Fitting an antibody Fv to the charged helices of an HPt domain

This site asks a binder to cover a helical surface where acidic and basic side chains sit close together, next to small glycines and alanines. A charge that suits one neighbor may repel the next, and any polar group that gets buried needs a partner to replace the water it loses. The target is a histidine-containing phosphotransfer (HPt) domain-containing protein from Lachnospiraceae, possibly just one domain of it. The structures here are all predictions, and every binding outcome is inferred from them without any measurement.

Target sequence: MSELLDKCKAYGADVTGAMERFMDDEELYEMCLEQFADDPGFAGLEKAVGEKQYKEAFEHAHALKGVAGNLGLTPLFEAVCELVEPLRAEDYSNIDAEYARIEEERERLNKLIGR

Starting Fv: VH: DVQLQESGPSLVKPSQTLSLTCSVTGDSITSDFWSWIRKFPGNRLEYMGYVDHYGWAVYNPSLKSRISITRDTSKNQYYLDLNSVTTEDTATYYCANDDLDYWGQGTLVTVSA VL: DIVLTQSPATLSVTPGNSVSLSCRASQSIRRLLHWYQQKSHESPRLLIKAASTLHSGIPSRFSGSGSGTDFTLSINSVETEDFGMYFCQQNLSQIKTFGGGTKLEIK

Structure prediction before any mutation:
Amino acid sequence: MSELLDKCKAYGADVTGAMERFMDDEELYEMCLEQFADDPGFAGLEKAVGEKQYKEAFEHAHALKGVAGNLGLTPLFEAVCELVEPLRAEDYSNIDAEYARIEEERERLNKLIGR
Amino acid sequence: DVQLQESGPSLVKPSQTLSLTCSVTGDSITSDFWSWIRKFPGNRLEYMGYVDHYGWAVYNPSLKSRISITRDTSKNQYYLDLNSVTTEDTATYYCANDDLDYWGQGTLVTVSA
Amino acid sequence: DIVLTQSPATLSVTPGNSVSLSCRASQSIRRLLHWYQQKSHESPRLLIKAASTLHSGIPSRFSGSGSGTDFTLSINSVETEDFGMYFCQQNLSQIKTFGGGTKLEIK
């Protein structure tokens, strides 16, 4: 019941599910949140979307989906799904807006961990 | 094209562990998420959980403590273990990819004394 | 949990007529809804991705619409091979959920 976990709950994270996967190791969880905020997949996704390399964008987004899910970051996970599924369906008509929502959630993650 | 095939016993006794294997061909299991789904008598489908790109599993809360999903990348297989089964676990079990557009044939598992 | 409610439970139709099947979500899932067909003794077959995108190899008489909480699968001029179960499935959550199904049967 750290201040970080309380902030995560307020953000909308599934802290219960995440702590089960992390065997209640709050220090490990915090380390993984810090590492995820710096995950090169975010830069890779930004580059792929900007260059309209949508198959590469899918691969980066799909990997980010897994990490966000494992960390219980529900708002970010859902924003990533909102990009992943159109990419999987090859519907690129709204990709820039869908990507922008991921950047918004990434900024919320940065604030969550004190950046 | 990706192909999935379930294998394992068709009959399991109550209180035992149901163990199934999904063999994947046409893609590496490290390139997608892989799911287990079951269909009960009466046509109700239940998503059981998945294993992700990194081998981490996420489970339906209704099955937690009883379910384990693991994989073996060298065999290109992933597995379902469901502990302490009852007759209510009688269902057709499917493996599928993340998009649920590739499904195995399904395997009927009956839990009966 | 996101609950998907399908209606009607059973739909009897004469081949050649058109039908619509409903799926309602308990909360907004945007357009992250898939539609499946399942015939007896077969695996589910994906028909529609993301509410309205026709999956490869699916006949154009199938179409999907909706967003948010209300979704519709339409079959124009039902054919005899279309009889079976139809399921919707939400793809927003980590733990996906399915509707209870609609049985399409010959009238």

Numbering runs sequentially along each chain and follows no antibody scheme. In the starting model, the heavy chain covers target His62 through Gly66 and reaches Arg88, while the light chain lies along target Glu78, Glu82 and Glu85. Each mutant is made from the best design so far and compared with it.

The first mutant changes heavy-chain histidine 53 to leucine and tyrosine 54 to lysine. His53 hydrogen-bonds to target His62 and rests against it and Ala63, while Tyr54 only grazes target Ala63 and Val67. Predicted affinity rises, and both substitutions are kept. Leu53 covers the same residues without the hydrogen bond, and Lys54 just brushes Val67. A nonpolar side chain may be cheaper to bury here, though either substitution could be responsible.

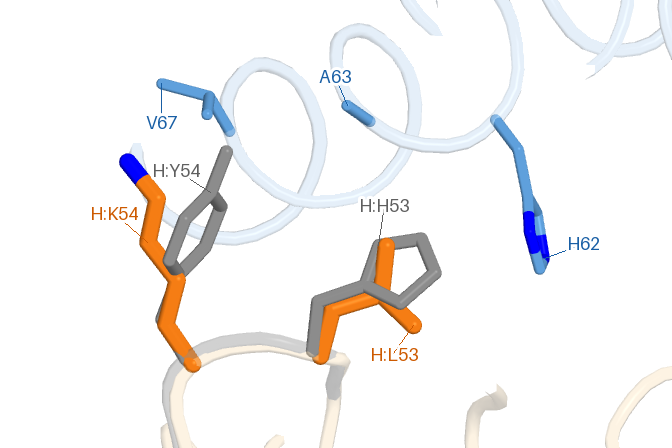
Heavy-chain histidine 53 to leucine and tyrosine 54 to lysine near target His62, Ala63 and Val67, with old side chains gray, new ones orange and target residues blue. Throughout, dashed lines are the polar contacts of just the one model drawn; the text goes by what most predictions agree on, which may be fewer bonds.

Next, light-chain asparagine 91 goes to tyrosine and leucine 92 to phenylalanine. Asn91 hydrogen-bonds to target Glu85, and Leu92 lies against target Glu78. Predicted affinity falls sharply. Tyr91 touches Cys81 and Glu85 without that bond, and Phe92 stays on Glu78. Elsewhere, light-chain Leu32 loses Cys81 and Glu85, and heavy-chain Asp99 loses its salt bridge to target Arg88, suggesting that the added bulk displaces neighbors.

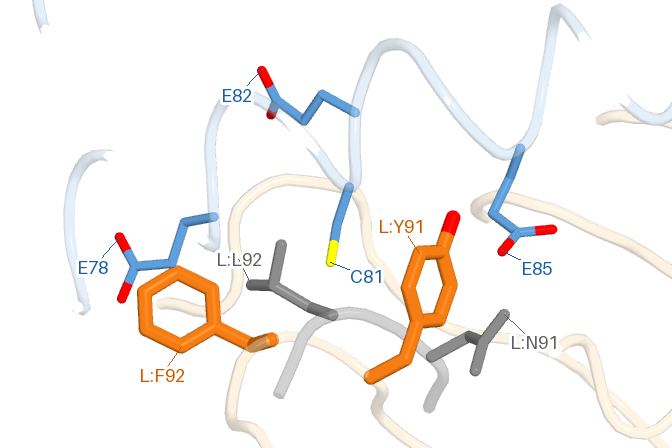
Light-chain asparagine 91 to tyrosine and leucine 92 to phenylalanine, with target Glu78, Cys81, Glu82 and Glu85.

Heavy-chain tyrosine 50 to isoleucine comes with light-chain serine 93 to glycine. Both original residues skim target Phe77, and Tyr50 also skims Gly69. The result is a large fall in predicted affinity. Ile50 has no steady target contact, Gly93 remains marginal, and heavy-chain Asp52 gains a hydrogen bond to target Asn70. These contacts explain little, so the cost may lie in loop shape or support.

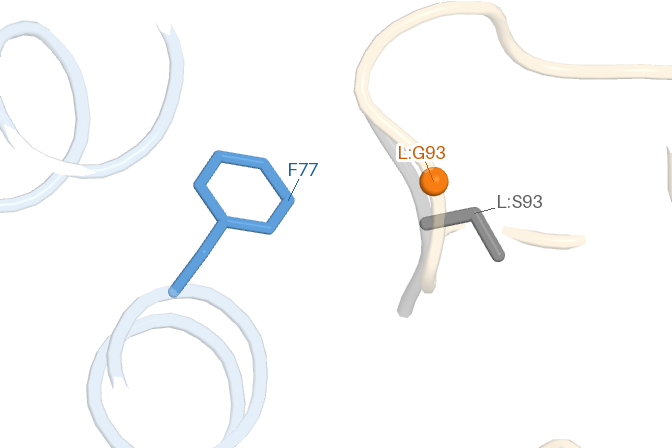
Light-chain serine 93 to glycine, with target Phe77.

Heavy-chain serine 31 to threonine alters a residue in faint contact with target His62. Predicted affinity holds steady, and serine stays. Threonine is just as peripheral, so its extra methyl group probably finds nothing to cover.

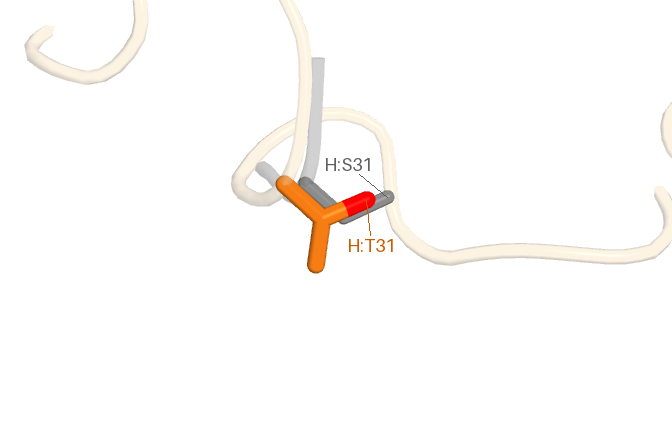
Heavy-chain serine 31 to threonine, with no target residue close enough to draw.

Another mutant returns heavy-chain leucine 53 to histidine and changes light-chain leucine 92 to methionine. Leu53 covers target His62 and Ala63, and Leu92 meets Glu78. Predicted affinity falls a long way. His53 now touches only Ala63, without its original hydrogen bond, while Met92 keeps Glu78 and heavy-chain Trp56 picks up target Phe22. Losing cover over His62 is a plausible cause, but methionine may share the blame.

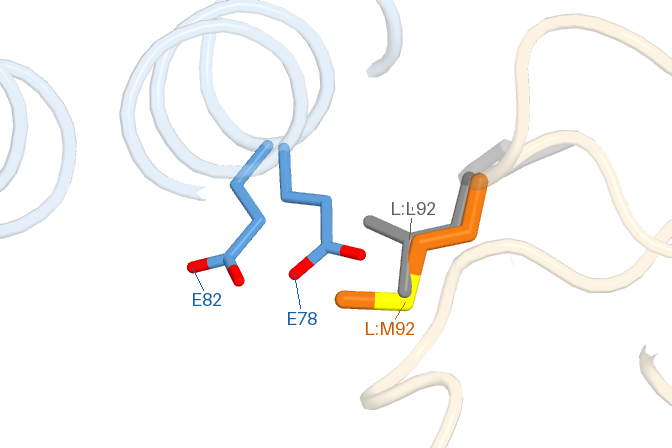
Light-chain leucine 92 to methionine, with target Glu78 and Glu82.

Light-chain leucine 32 to phenylalanine enlarges a residue seated against target Cys81, Glu82 and Glu85. On its own, this makes predicted affinity fall steeply. The ring retains both glutamates but loses Cys81, so the spot appears to suit a branched aliphatic side chain better than a broad, flat one.

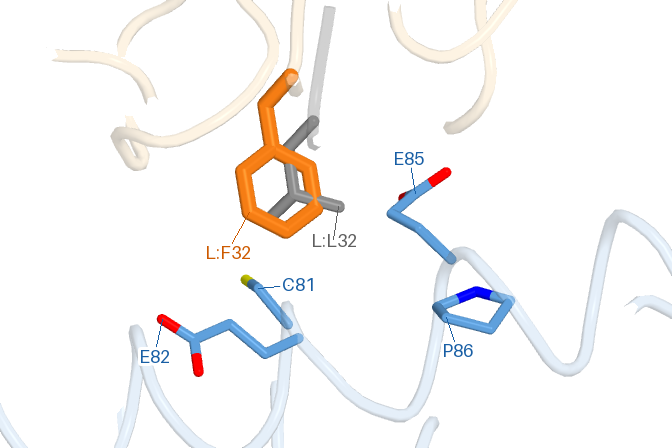
Light-chain leucine 32 to phenylalanine, with target Cys81, Glu82, Glu85 and Pro86.

Heavy-chain aspartate 99 to glycine removes a side chain that forms a salt bridge with target Arg88 but also lies near target Glu85. Predicted affinity rises, and Gly99 is carried forward. It hardly reaches Arg88, which heavy-chain Asp98 still pairs with. Relief of repulsion from Glu85 probably outweighs the lost bridge, although greater backbone freedom could also help.

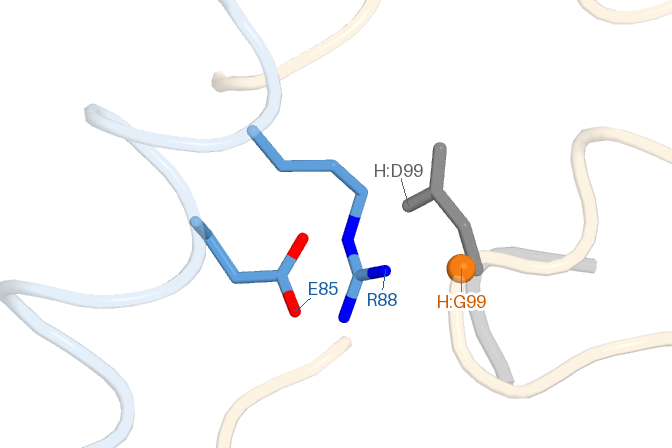
Heavy-chain aspartate 99 to glycine, with target Glu85 and Arg88.

In the light chain, threonine 53 to valine is paired with asparagine 91 to serine. Thr53 touches target Ala89, and Asn91 has its hydrogen bond to Glu85. With this pair predicted affinity rises, and both join the best design so far. Val53 reaches Asp91 of the target as well as Ala89, while Ser91 stays against Glu85 without the bond. Extra contact at 53 or an easier fit at 91 could account for it.

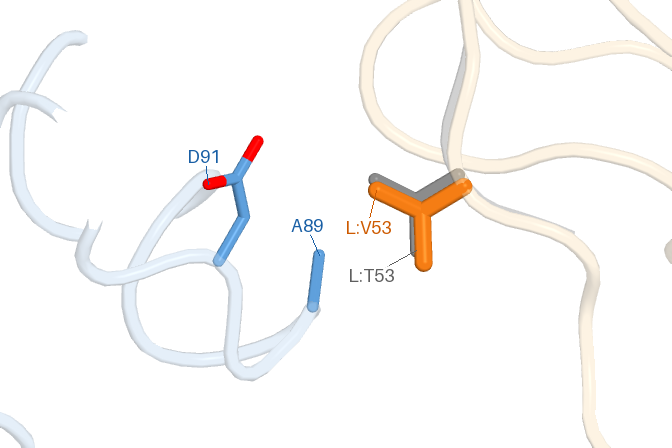
Light-chain threonine 53 to valine, with target Ala89 and Asp91.

Light-chain arginine 30 then goes to lysine, and valine 53 back to threonine. Arg30 forms a salt bridge with target Glu82 near target Arg101, and Val53 meets Ala89 and Asp91. Predicted affinity is about the same, so neither is adopted. Lys30 preserves the bridge, and Thr53 gives up Asp91. That hints that Ser91 matters more than Val53 to the previous gain.

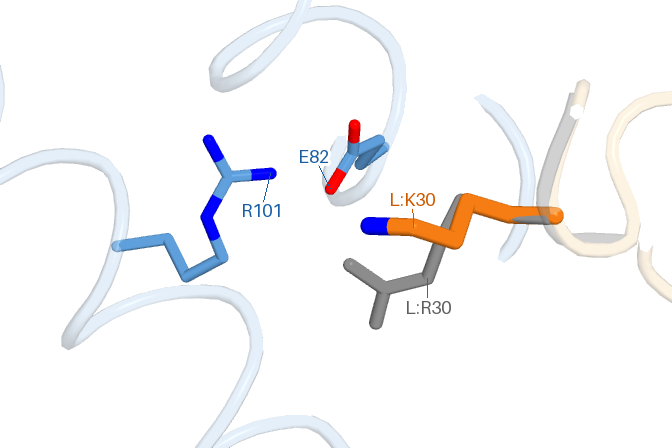
Light-chain arginine 30 to lysine, with target Glu82 and Arg101.

Heavy-chain phenylalanine 33 to tryptophan is combined with light-chain serine 91 to glycine. Phe33 lies across target His62, Lys65 and Gly66, and Ser91 against Glu85. Here predicted affinity falls heavily. Trp33 keeps the same partners, but Gly91 leaves Glu85 and only grazes Cys81, and heavy-chain Val58 loses target Arg21. The larger ring may shift the Fv, or glycine may leave a gap.

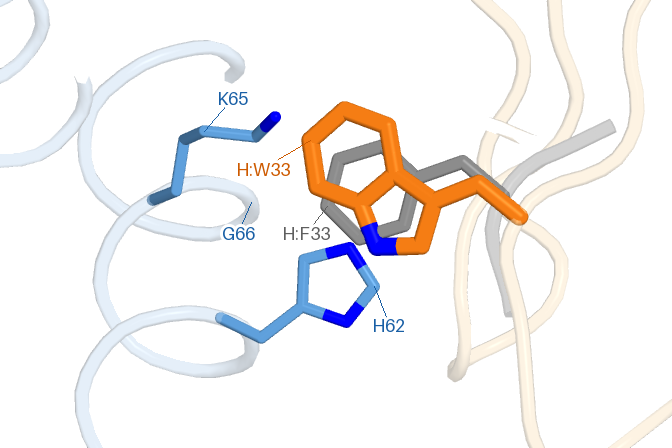
Heavy-chain phenylalanine 33 to tryptophan, with target His62, Lys65 and Gly66.

Heavy-chain aspartate 98 to valine replaces a residue that hydrogen-bonds to target His62 and forms salt bridges with Lys65 and Arg88, though it too is near Glu85. Predicted affinity falls drastically. The mutant cannot be placed reliably on the target, so its contacts are unknown. Valine can satisfy none of those polar partners, which suggests that this carboxylate anchors the complex.

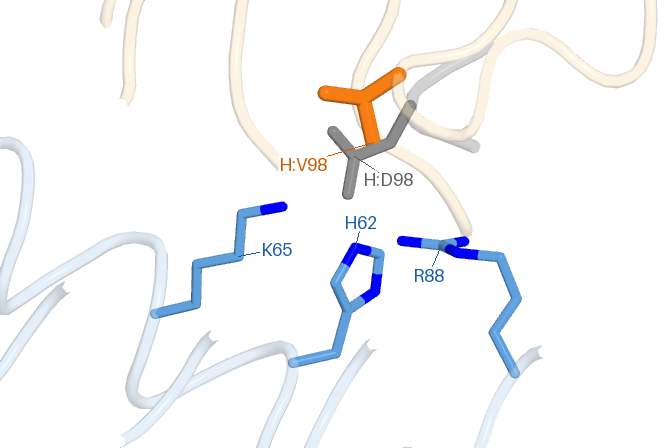
Heavy-chain aspartate 98 to valine, laid onto the earlier design's pose, with target His62, Lys65 and Arg88.

The next mutant takes heavy-chain aspartate 32 to glycine and tyrosine 50 to tryptophan. They lightly touch target His62 and Phe77, respectively. A large fall in predicted affinity follows. Gly32 remains marginal, Trp50 presses against target Gly66, and heavy-chain Asp52 again bonds to Asn70. Both mutants that replace Tyr50 fare badly, which may reflect a structural role, but each also introduces a glycine.

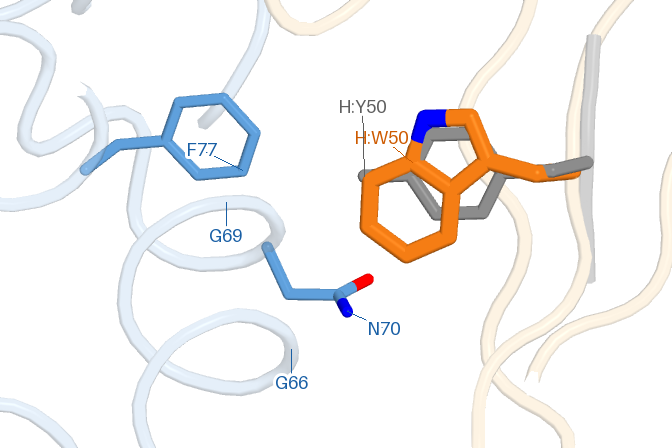
Heavy-chain tyrosine 50 to tryptophan, with target Gly66, Gly69, Asn70 and Phe77.

Light-chain arginine 30 to lysine, made alone, revisits the salt bridge to target Glu82. Predicted affinity is essentially unchanged, and arginine stays. Lysine reproduces both the bridge and the proximity to Arg101. This also supports the inference that valine and threonine are nearly equivalent at light-chain 53.

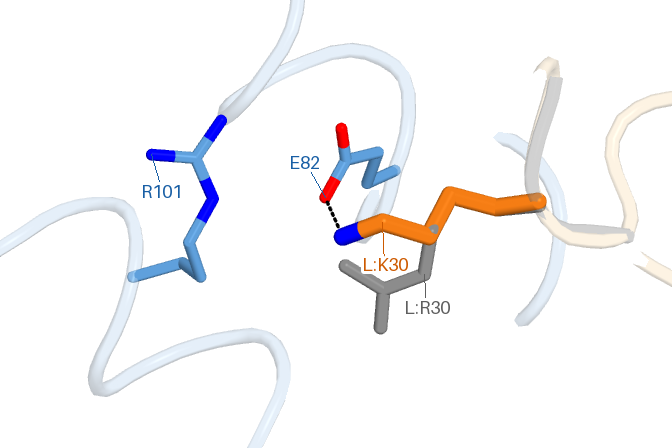
Light-chain arginine 30 to lysine as a single substitution, with target Glu82 and Arg101.

Light-chain leucine 92 to tyrosine accompanies serine 93 to valine. Leu92 now touches target Glu78 and Glu82, and Ser93 skims Phe77. Predicted affinity stays level, so the pair is left out. Tyr92 keeps both contacts and adds a hydrogen bond to Glu82, while Val93 brushes Phe77 and Glu78. Position 92 can evidently hold a ring, making Tyr91 the likelier culprit in the earlier aromatic pair.

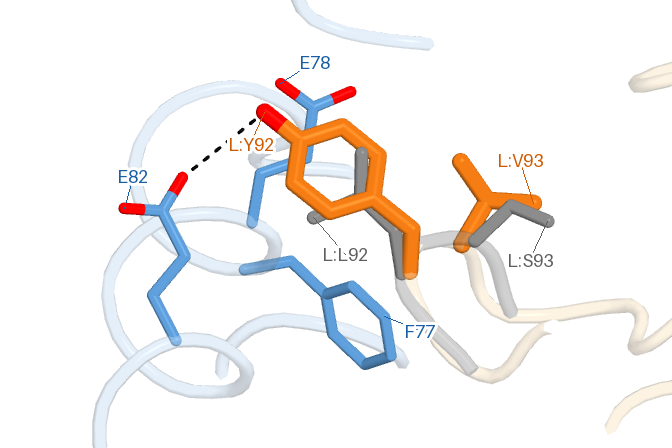
Light-chain leucine 92 to tyrosine and serine 93 to valine, with target Phe77, Glu78 and Glu82.

Heavy-chain tryptophan 56 to tyrosine is tried with light-chain arginine 31 to serine. Trp56 rests on target Asn70, while Arg31 touches target Pro86 and forms salt bridges with Asp91 and Glu98. There is little change in predicted affinity, and neither is kept. Tyr56 still meets Asn70, but Ser31 has no lasting contact. Those bridges may be worth little because water competes for the charges.

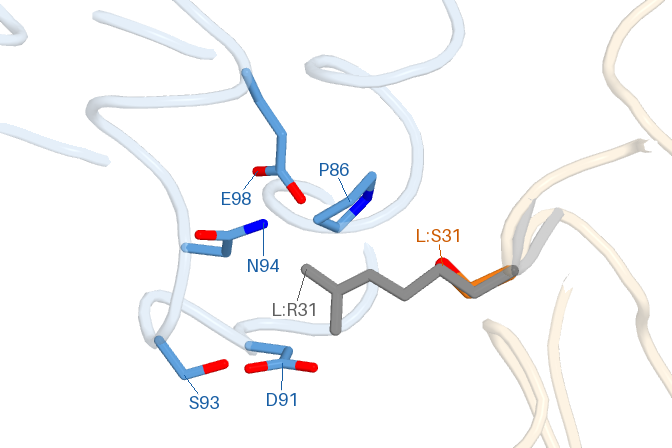
Light-chain arginine 31 to serine, with target Pro86, Asp91, Ser93, Asn94 and Glu98.

Heavy-chain tryptophan 56 to glutamine removes the ring lying against target Asn70. Predicted affinity hardly moves, and tryptophan is retained. Gln56 keeps the contact and adds a hydrogen bond, perhaps making up for its smaller surface.

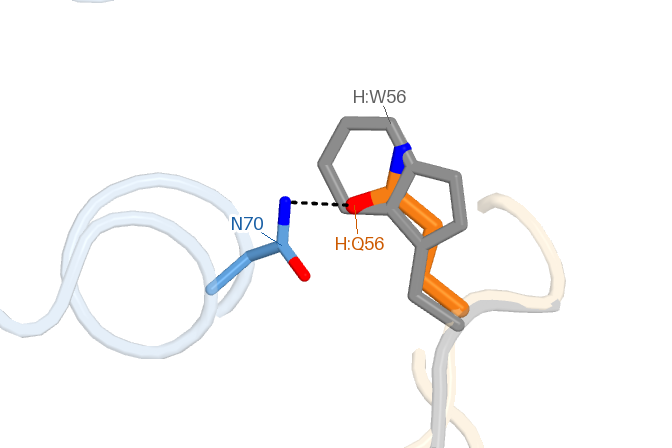
Heavy-chain tryptophan 56 to glutamine, with target Asn70.

Light-chain arginine 30 to serine removes the charge paired with target Glu82. Predicted affinity remains about where it was, so Arg30 stays. Serine scarcely reaches Glu82. The attraction it gives up may be largely offset by relief of repulsion from target Arg101.

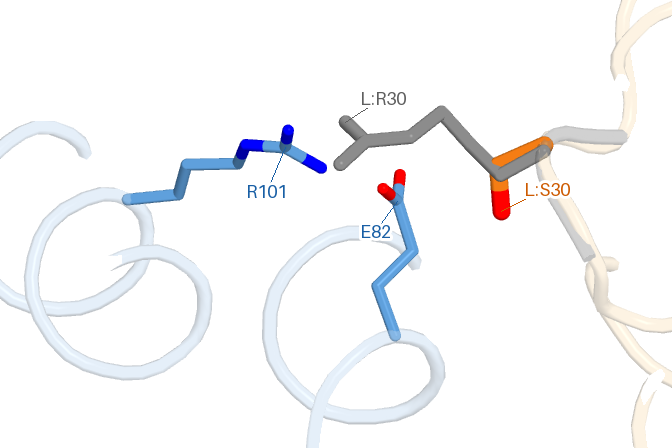
Light-chain arginine 30 to serine, with target Glu82 and Arg101.

The best design overall carries heavy-chain Leu53, Lys54 and Gly99 with light-chain Val53 and Ser91. Its predicted affinity is far above that of the starting Fv, and its interface is modelled with confidence.

Final Fv: VH: DVQLQESGPSLVKPSQTLSLTCSVTGDSITSDFWSWIRKFPGNRLEYMGYVDLKGWAVYNPSLKSRISITRDTSKNQYYLDLNSVTTEDTATYYCANDGLDYWGQGTLVTVSA VL: DIVLTQSPATLSVTPGNSVSLSCRASQSIRRLLHWYQQKSHESPRLLIKAASVLHSGIPSRFSGSGSGTDFTLSINSVETEDFGMYFCQQSLSQIKTFGGGTKLEIK

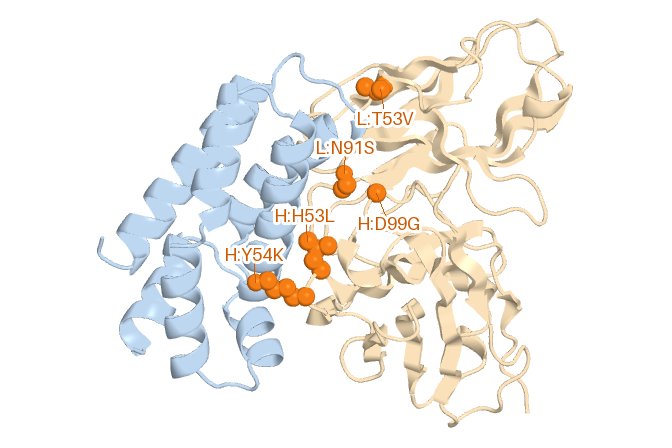
The whole final complex, with the target pale blue, the binder pale orange and side chains that differ from the start as orange spheres.

For this target, the predictions favor a carboxylate at heavy-chain 98, facing target His62, Lys65 and Arg88, and glycine over a second acid at 99, near Glu85. They favor leucine at light-chain 32, against target Cys81, Glu82 and Glu85. On the weaker evidence of paired substitutions, they also favor phenylalanine at heavy-chain 33 and leucine at heavy-chain 53 over target His62, tyrosine at heavy-chain 50, and a small side chain such as serine at light-chain 91. Heavy-chain 31 and 56 and light-chain 30, 31 and 53 look tolerant, and an added hydrogen bond or a retained salt bridge in that group brings no clear predicted gain. Avoid losing the charge at heavy-chain 98 or putting a ring at light-chain 32, and be wary of either a ring or glycine at light-chain 91.